User: The flagellar motor switch protein FliG presents a mostly helical site where acidic and basic side chains sit close together around a hydrophobic patch. How can a nanobody cover that patch while suiting both kinds of charge?

The target sequence: MAEIFNNFDRQTESRFVAALEERNRESAERIRALMFVFEDLNKLDPGGVQTLLRAVEKDQLALALKGSSDALRDMFMSNMSERAAKIMRDDMDSMGPVRLKDVDTAQMAMVQVAKDLAAKGEIMLAGQGGDDELIY

The starting nanobody: EVQLVESGGGLVQPGGSLRLSCAASDYTFSRYDMGWYRQAPGKGREFVAAISSSGNTDYADSVKGRFTISRDNSKNTVYLQMNSLRAEDTAVYYCAASKWALEPPDYWGQGTQVTVSS

The two are predicted to dock like this:
Amino acid sequence: MAEIFNNFDRQTESRFVAALEERNRESAERIRALMFVFEDLNKLDPGGVQTLLRAVEKDQLALALKGSSDALRDMFMSNMSERAAKIMRDDMDSMGPVRLKDVDTAQMAMVQVAKDLAAKGEIMLAGQGGDDELIY
Amino acid sequence: EVQLVESGGGLVQPGGSLRLSCAASDYTFSRYDMGWYRQAPGKGREFVAAISSSGNTDYADSVKGRFTISRDNSKNTVYLQMNSLRAEDTAVYYCAASKWALEPPDYWGQGTQVTVSS
């Protein structure tokens, strides 16, 4: 009790977090899974990307991608047909300026769709269901 | 689920015009990318034109400048204005709805025949 729960100053909080990770890997992994963010979708394989694309709303994806990294945007676009990607790019350009709040809302909603699909076993998310990283 | 019903096909002389209509059955029309495809006898179905939910358009090279796709979301209808028709435009024309991101289209109409003949 004293080591893990016994302080609230800044230095002790940092040591507490580090100690938690060391002593309770399962709890730390669960916390990290809850922190899954939009940019972590870059870890989906092509089949997972395509499944997610079919499940999201068009306007939601367009908003989410306007605020995404170039790498993540390119990943999603490469998993569309050339025609679908062209139309999506044209639609994103036609939106003009967008509110950051709307981008954040769309990204969070898209992450939730991905989590729901993973819960059904339709896609696999990094950090979902345990350690699935592999070294080749 | 989206149901699509085409109309406006028929027989027309070369150089003539036709306007195809496609009525969509439901409230989600405004969220779909819409398109027209065609299939000539003995050939595969080919892309003709698409219009996004935002109004952005794309055309096959063979029809660019002659055909115009448009949509009226208040009527749940997409149109294909076909001008300067040629014999090679003879085909069954299909309306299609795509969940924007992927091909092939998710829903197809039954098709309407367009015949260009002197």

Advisor: All structures and outcomes here are computed, and none is measured. Numbering is sequential along each chain, not by an antibody scheme.

Initially, the binder's CDR3 lays W100 against target L53, K58, L61, M80 and M88. Its CDR2 hydrogen-bonds to target K58, D91 and S94, and salt bridges surround these contacts. This design is the first template, meaning the best so far, against which each variant is compared.

User: Is S52D, in CDR2, likely to make the binder stickier?

Advisor: No, it is predicted to be far less sticky. Binder S52 hydrogen-bonds to target D91, so aspartate would probably set two negative charges against each other. The variant cannot be placed reliably on the target, leaving its contacts uncertain.

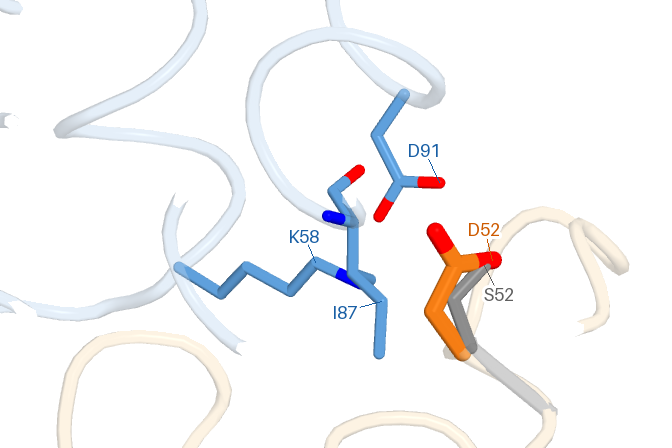
S52D is overlaid on the template's pose near target K58, I87 and D91, with the old side chain gray, the new one orange and target residues blue. Here and below, any dashes link polar atoms that lie close in one sampled model; the text counts only contacts that most of the models share.

User: I need a binder at least as good as the template. Does D58E, in CDR2, clear that bar?

Advisor: Yes, it roughly matches it in the predictions, though the template stays. Aspartate forms salt bridges with target R83 and K86. The longer glutamate keeps only the K86 bridge but also rests against target R83 and I87, plausibly an even trade.

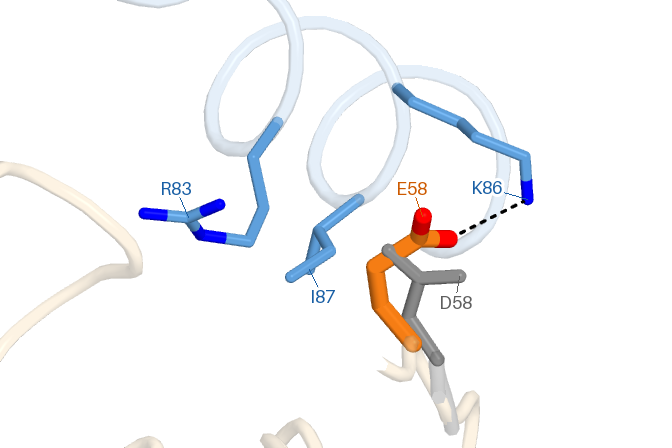
D58E is shown with target R83, K86 and I87.

User: What would you expect K99R, in CDR3, to do to binding strength?

Advisor: Probably nothing, by the prediction, so lysine stays. A hydrogen bond to the backbone of target R54 gives way to a salt bridge with target E57, apparently of similar worth.

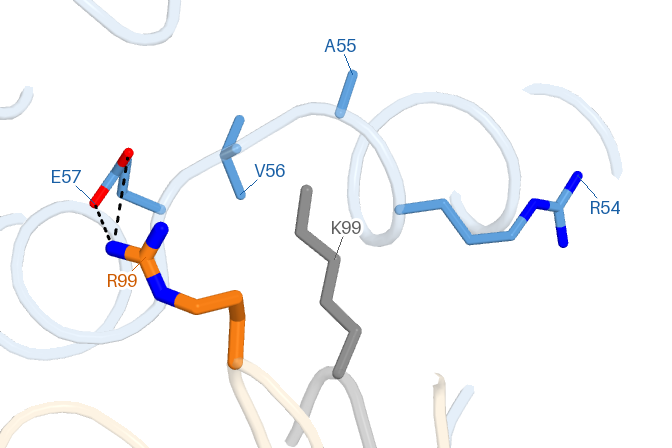
K99R appears beside target R54, A55, V56 and E57.

User: By your best estimate, does S54H, in CDR2, strengthen, weaken or preserve binding?

Advisor: It strengthens it, by this estimate. Serine only grazes target D91, whereas histidine lies against it and hydrogen-bonds to target D59. A larger hydrogen-bond donor seems to suit this acidic pair. S54H enters the template.

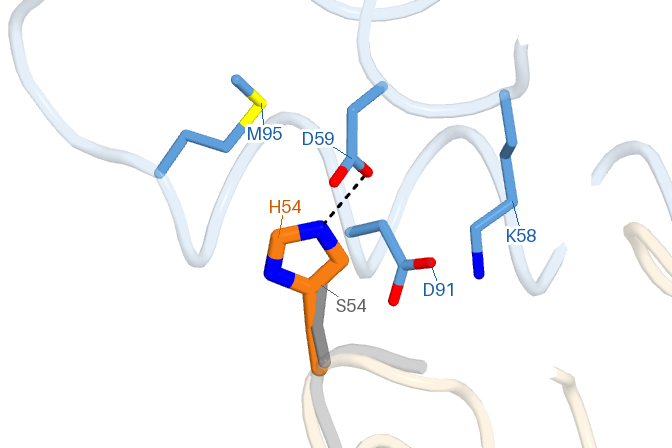
S54H is shown among target K58, D59, D91 and M95.

User: Is H54D bad news for binding?

Advisor: Yes, predicted binding is far weaker. Aspartate still touches target D91 but loses the bond to target D59 and brings negative charge near both. That repulsion probably outweighs a new salt bridge between binder K99 and target E57.

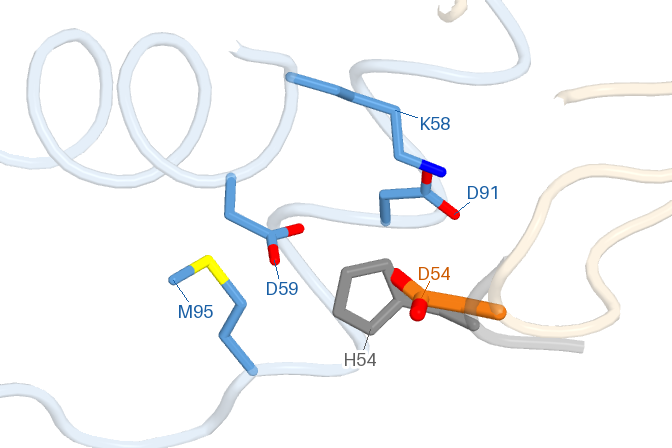
H54D is drawn with target K58, D59, D91 and M95.

User: Is W100Y, in CDR3, likely to make the binder stickier?

Advisor: Yes, it is modelled as stickier, and it is carried forward. Tryptophan covers the hydrophobic patch and bonds to the backbone of target L53; tyrosine instead lies along target R54, A55, V56 and E57. Binder K99 gains a salt bridge to target E57 and binder D58 reaches target I87, while binder A101 leaves target A84. The benefit may come from the loop resettling without the bulky tryptophan.

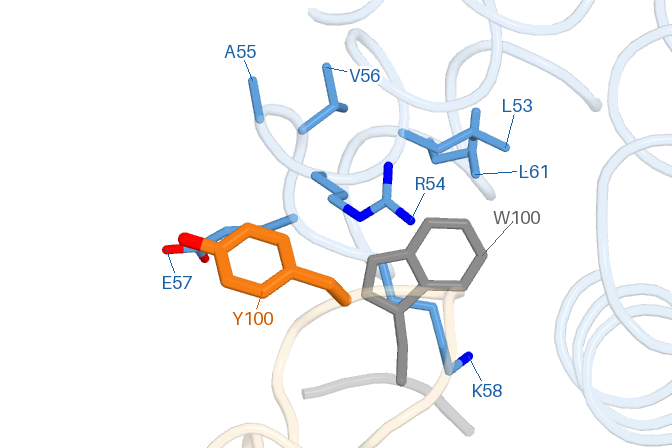
W100Y appears with target L53 through K58 and L61.

User: Does E103I, in CDR3, at least equal this template?

Advisor: No, it is predicted to fall short. Glutamate forms a salt bridge with target R83, whereas the uncharged isoleucine finds no lasting partner. Binder D58 and Y100 also lose their packing against target K86 and R54, respectively.

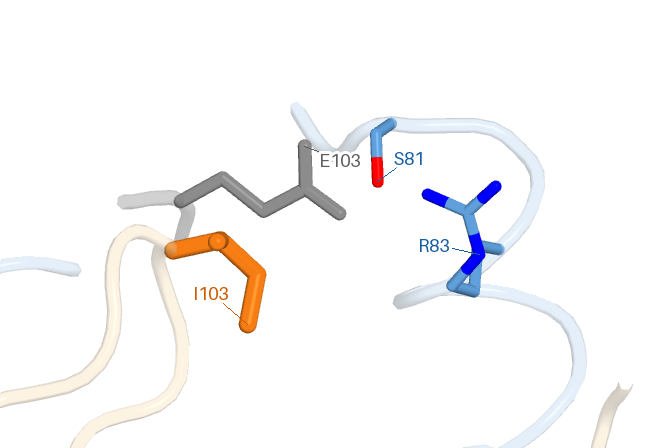
E103I is shown near target S81 and R83.

User: What effect, if any, should K99L have?

Advisor: Essentially none is expected, and the template is unchanged. Leucine gives up the salt bridge to target E57 but still leans on that residue and keeps the backbone hydrogen bond with target K58. Binder S53 also gains a bond to that lysine. Positive charge therefore looks dispensable here.

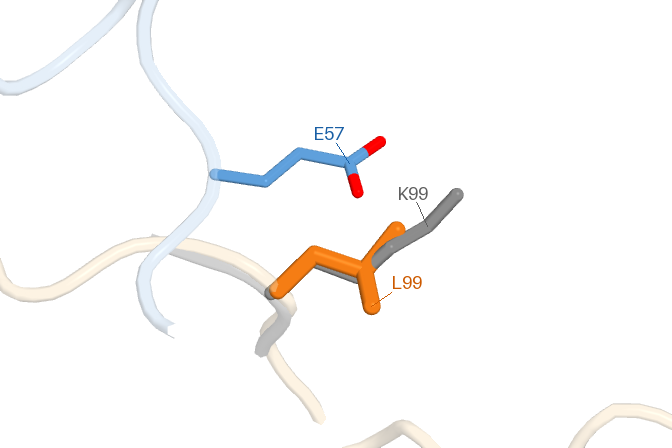
K99L is drawn beside target E57.

User: Would you estimate that Y100S strengthens, weakens or preserves binding?

Advisor: It preserves it, by this estimate, and tyrosine stays. Serine touches only target R54, giving up A55, V56 and E57. The contacts do not explain this tolerance, but it suggests that W100Y owes more to removing tryptophan than to adding tyrosine.

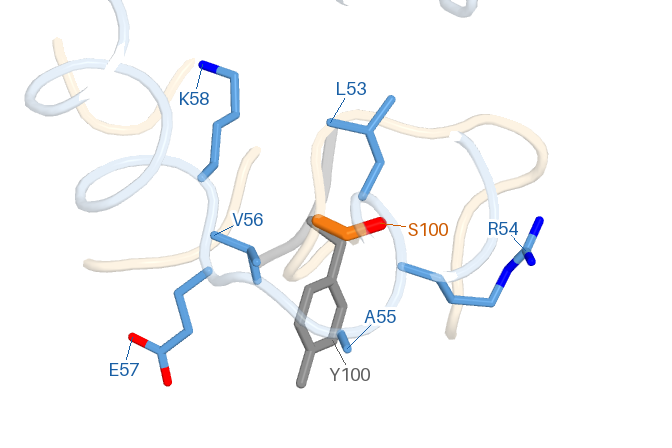
Y100S is shown along target L53 through K58.

User: Does D33W, in CDR1, spell trouble for binding?

Advisor: No, the prediction is neither good nor bad, so aspartate remains. It forms a salt bridge with target K58 but sits near the like-charged target D91. Tryptophan removes both attraction and repulsion and nestles against target K58, A84, I87 and M88. Nearby contacts shift too, and the effects seem to cancel.

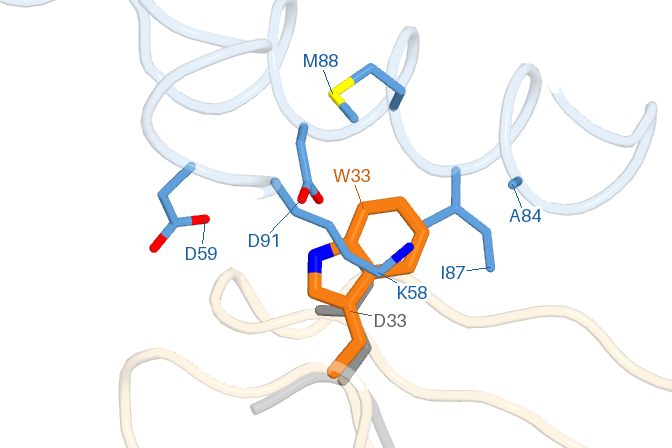
D33W appears among target K58, A84, I87, M88 and D91.

User: Is K99A likely to give a stickier binder?

Advisor: No, it is computed to be less sticky. Alanine keeps the backbone bond with target K58 but cannot reach target E57. Lysine, arginine and leucine all can, so reach may matter more than charge.

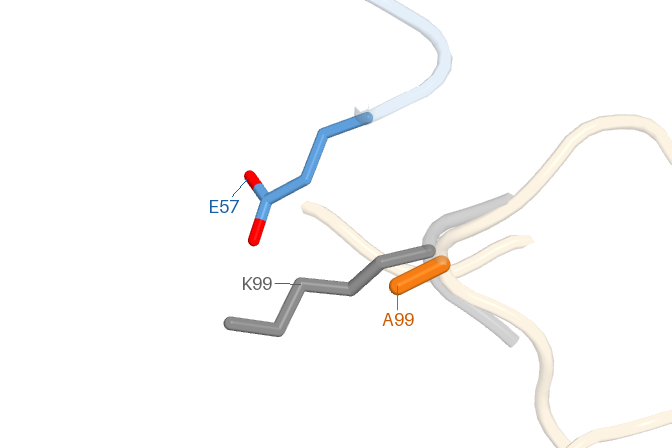
K99A is shown next to target E57.

User: Does N56L, in CDR2, meet the template's standard?

Advisor: No, it falls far short in the predictions. Asparagine hydrogen-bonds to target D91, S94 and the backbone of D90. Leucine is similar in size and still touches target D90, but its side chain cannot make those bonds, which is the likely cost. Binder T57 also loses its backbone bond to target K86.

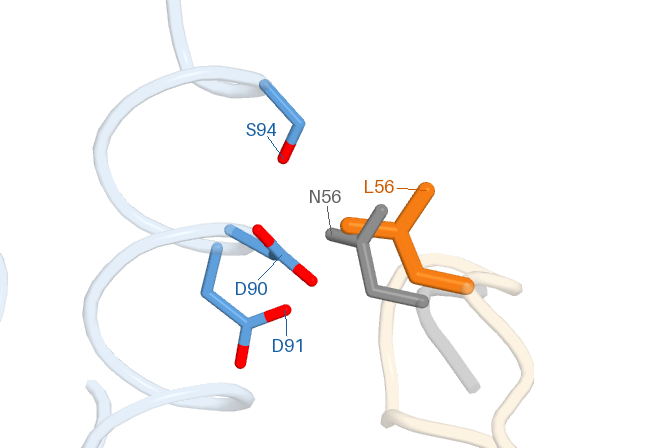
N56L is drawn with target D90, D91 and S94.

User: What do you expect from A101I, in CDR3?

Advisor: It is expected to strengthen binding, and it joins the template. Alanine touches target M80, while isoleucine spans target L53 and M80, part of the hydrophobic patch that tryptophan vacates. Binder L102 also settles against target R83 and A84. These gains apparently outweigh binder K99 losing hold of target E57.

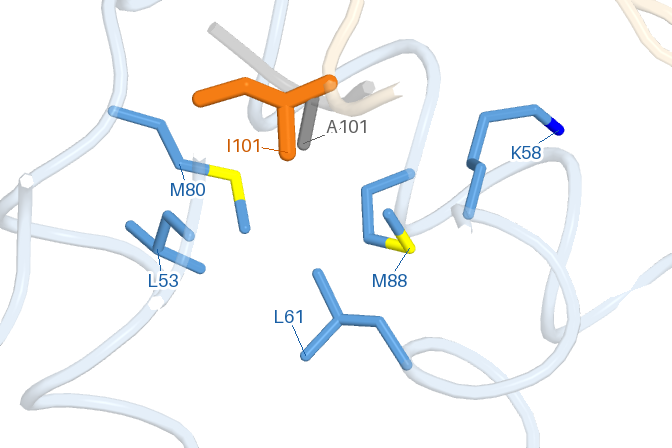
A101I appears among target L53, K58, L61, M80 and M88.

User: What is your estimate for Y100R: stronger, weaker or unchanged binding?

Advisor: Weaker, by this estimate. Tyrosine rests on target R54, A55 and V56; arginine keeps only the A55 packing and bonds to the R54 backbone. Since serine is tolerated on the previous template, lost packing alone is an unlikely cause. Positive charge near target R54 and K58 may contribute, as may binder L102 leaving target R83.

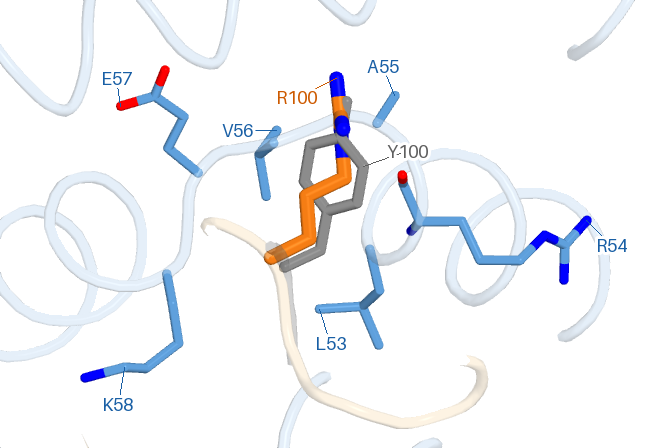
Y100R is drawn along target L53 through K58.

User: On the current template, is H54D bad news?

Advisor: Yes, computed binding is again far weaker. The hydrogen bond to target D59 disappears, and aspartate presses against the negative target D91. Binder K99 regains its salt bridge to target E57, apparently without offsetting that mismatch.

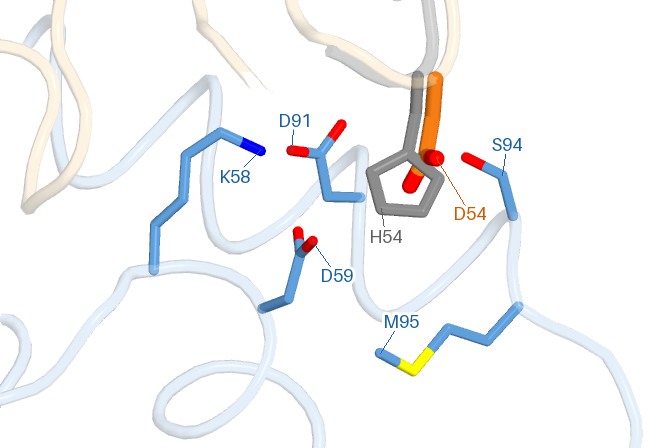
H54D is shown with target K58, D59, D91, S94 and M95.

User: Would E103D make the binder stickier?

Advisor: No, it is predicted to be less sticky. Aspartate keeps the hydrogen bond to target S81 and the salt bridge to target R83, but no longer lies against that arginine. Binder L102 also loses target R83 and A84. Glutamate's extra carbon may let the charges pair while the loop stays seated.

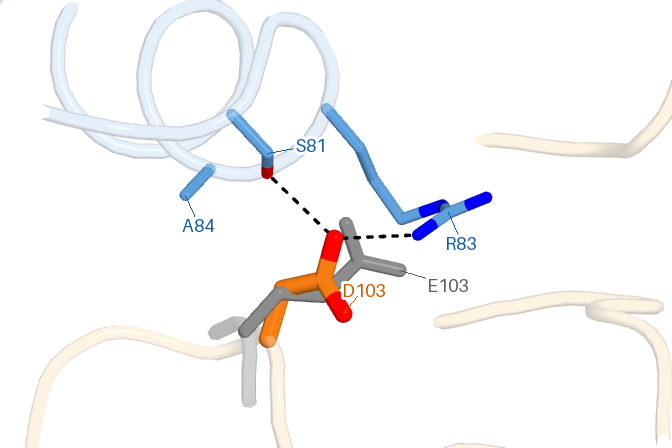
E103D appears beside target S81, R83 and A84.

User: Is P104R, in CDR3, at least as good as the template?

Advisor: No, it is modelled as falling short. Proline rests against target R54, whereas arginine puts a like charge beside it and probably frees the loop's backbone. Binder Y100 loses that same target residue, and binder H54 loses its bond to target D59.

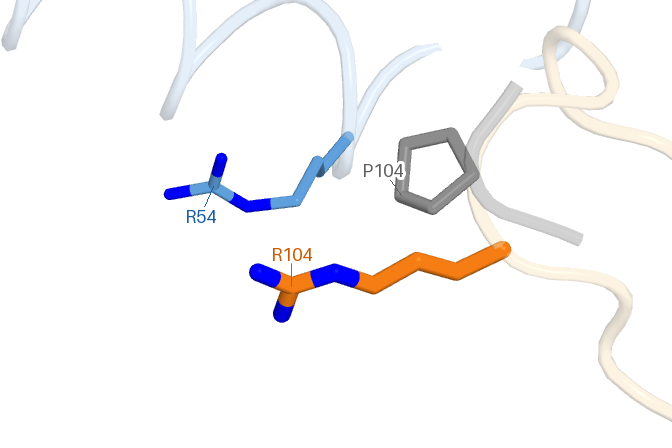
P104R is shown beside target R54.

User: Which design comes out best overall?

Advisor: The S54H/W100Y/A101I variant, which is predicted to bind far better than the start and has a confidently modelled interface.

Its sequence: EVQLVESGGGLVQPGGSLRLSCAASDYTFSRYDMGWYRQAPGKGREFVAAISSHGNTDYADSVKGRFTISRDNSKNTVYLQMNSLRAEDTAVYYCAASKYILEPPDYWGQGTQVTVSS

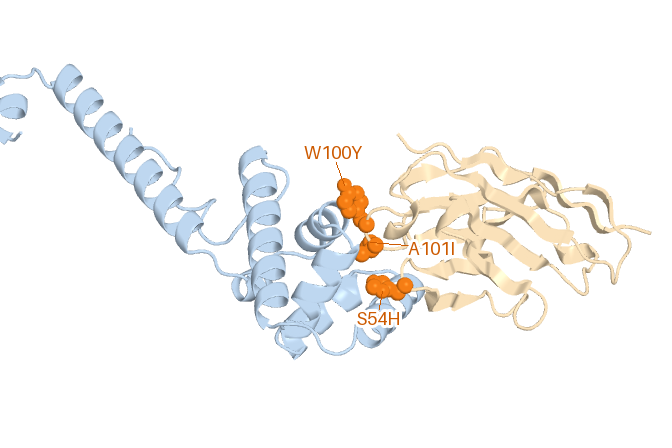
The whole final complex shows the target in pale blue and the binder in pale orange, with side chains that differ from the start as orange spheres.

User: What does this target want from a binder?

Advisor: The predictions favor hydrogen-bonding side chains at binder S52, H54 and N56, facing the target's acidic D59, D90 and D91. In CDR3, they favor hydrophobic I101 against target L53 and M80, with binder L102 on target R83, A84 and I87. Binder E103 seems to need both its charge and its length beside target R83. Binder position 100 accepts tyrosine or serine, and position 99 accepts several side chains longer than alanine.

On the binder, the predictions most strongly disfavor aspartate at 52 or 54 and leucine at 56. They also argue against alanine at 99, tryptophan at 100, and arginine at 100 or 104, near the target's R54.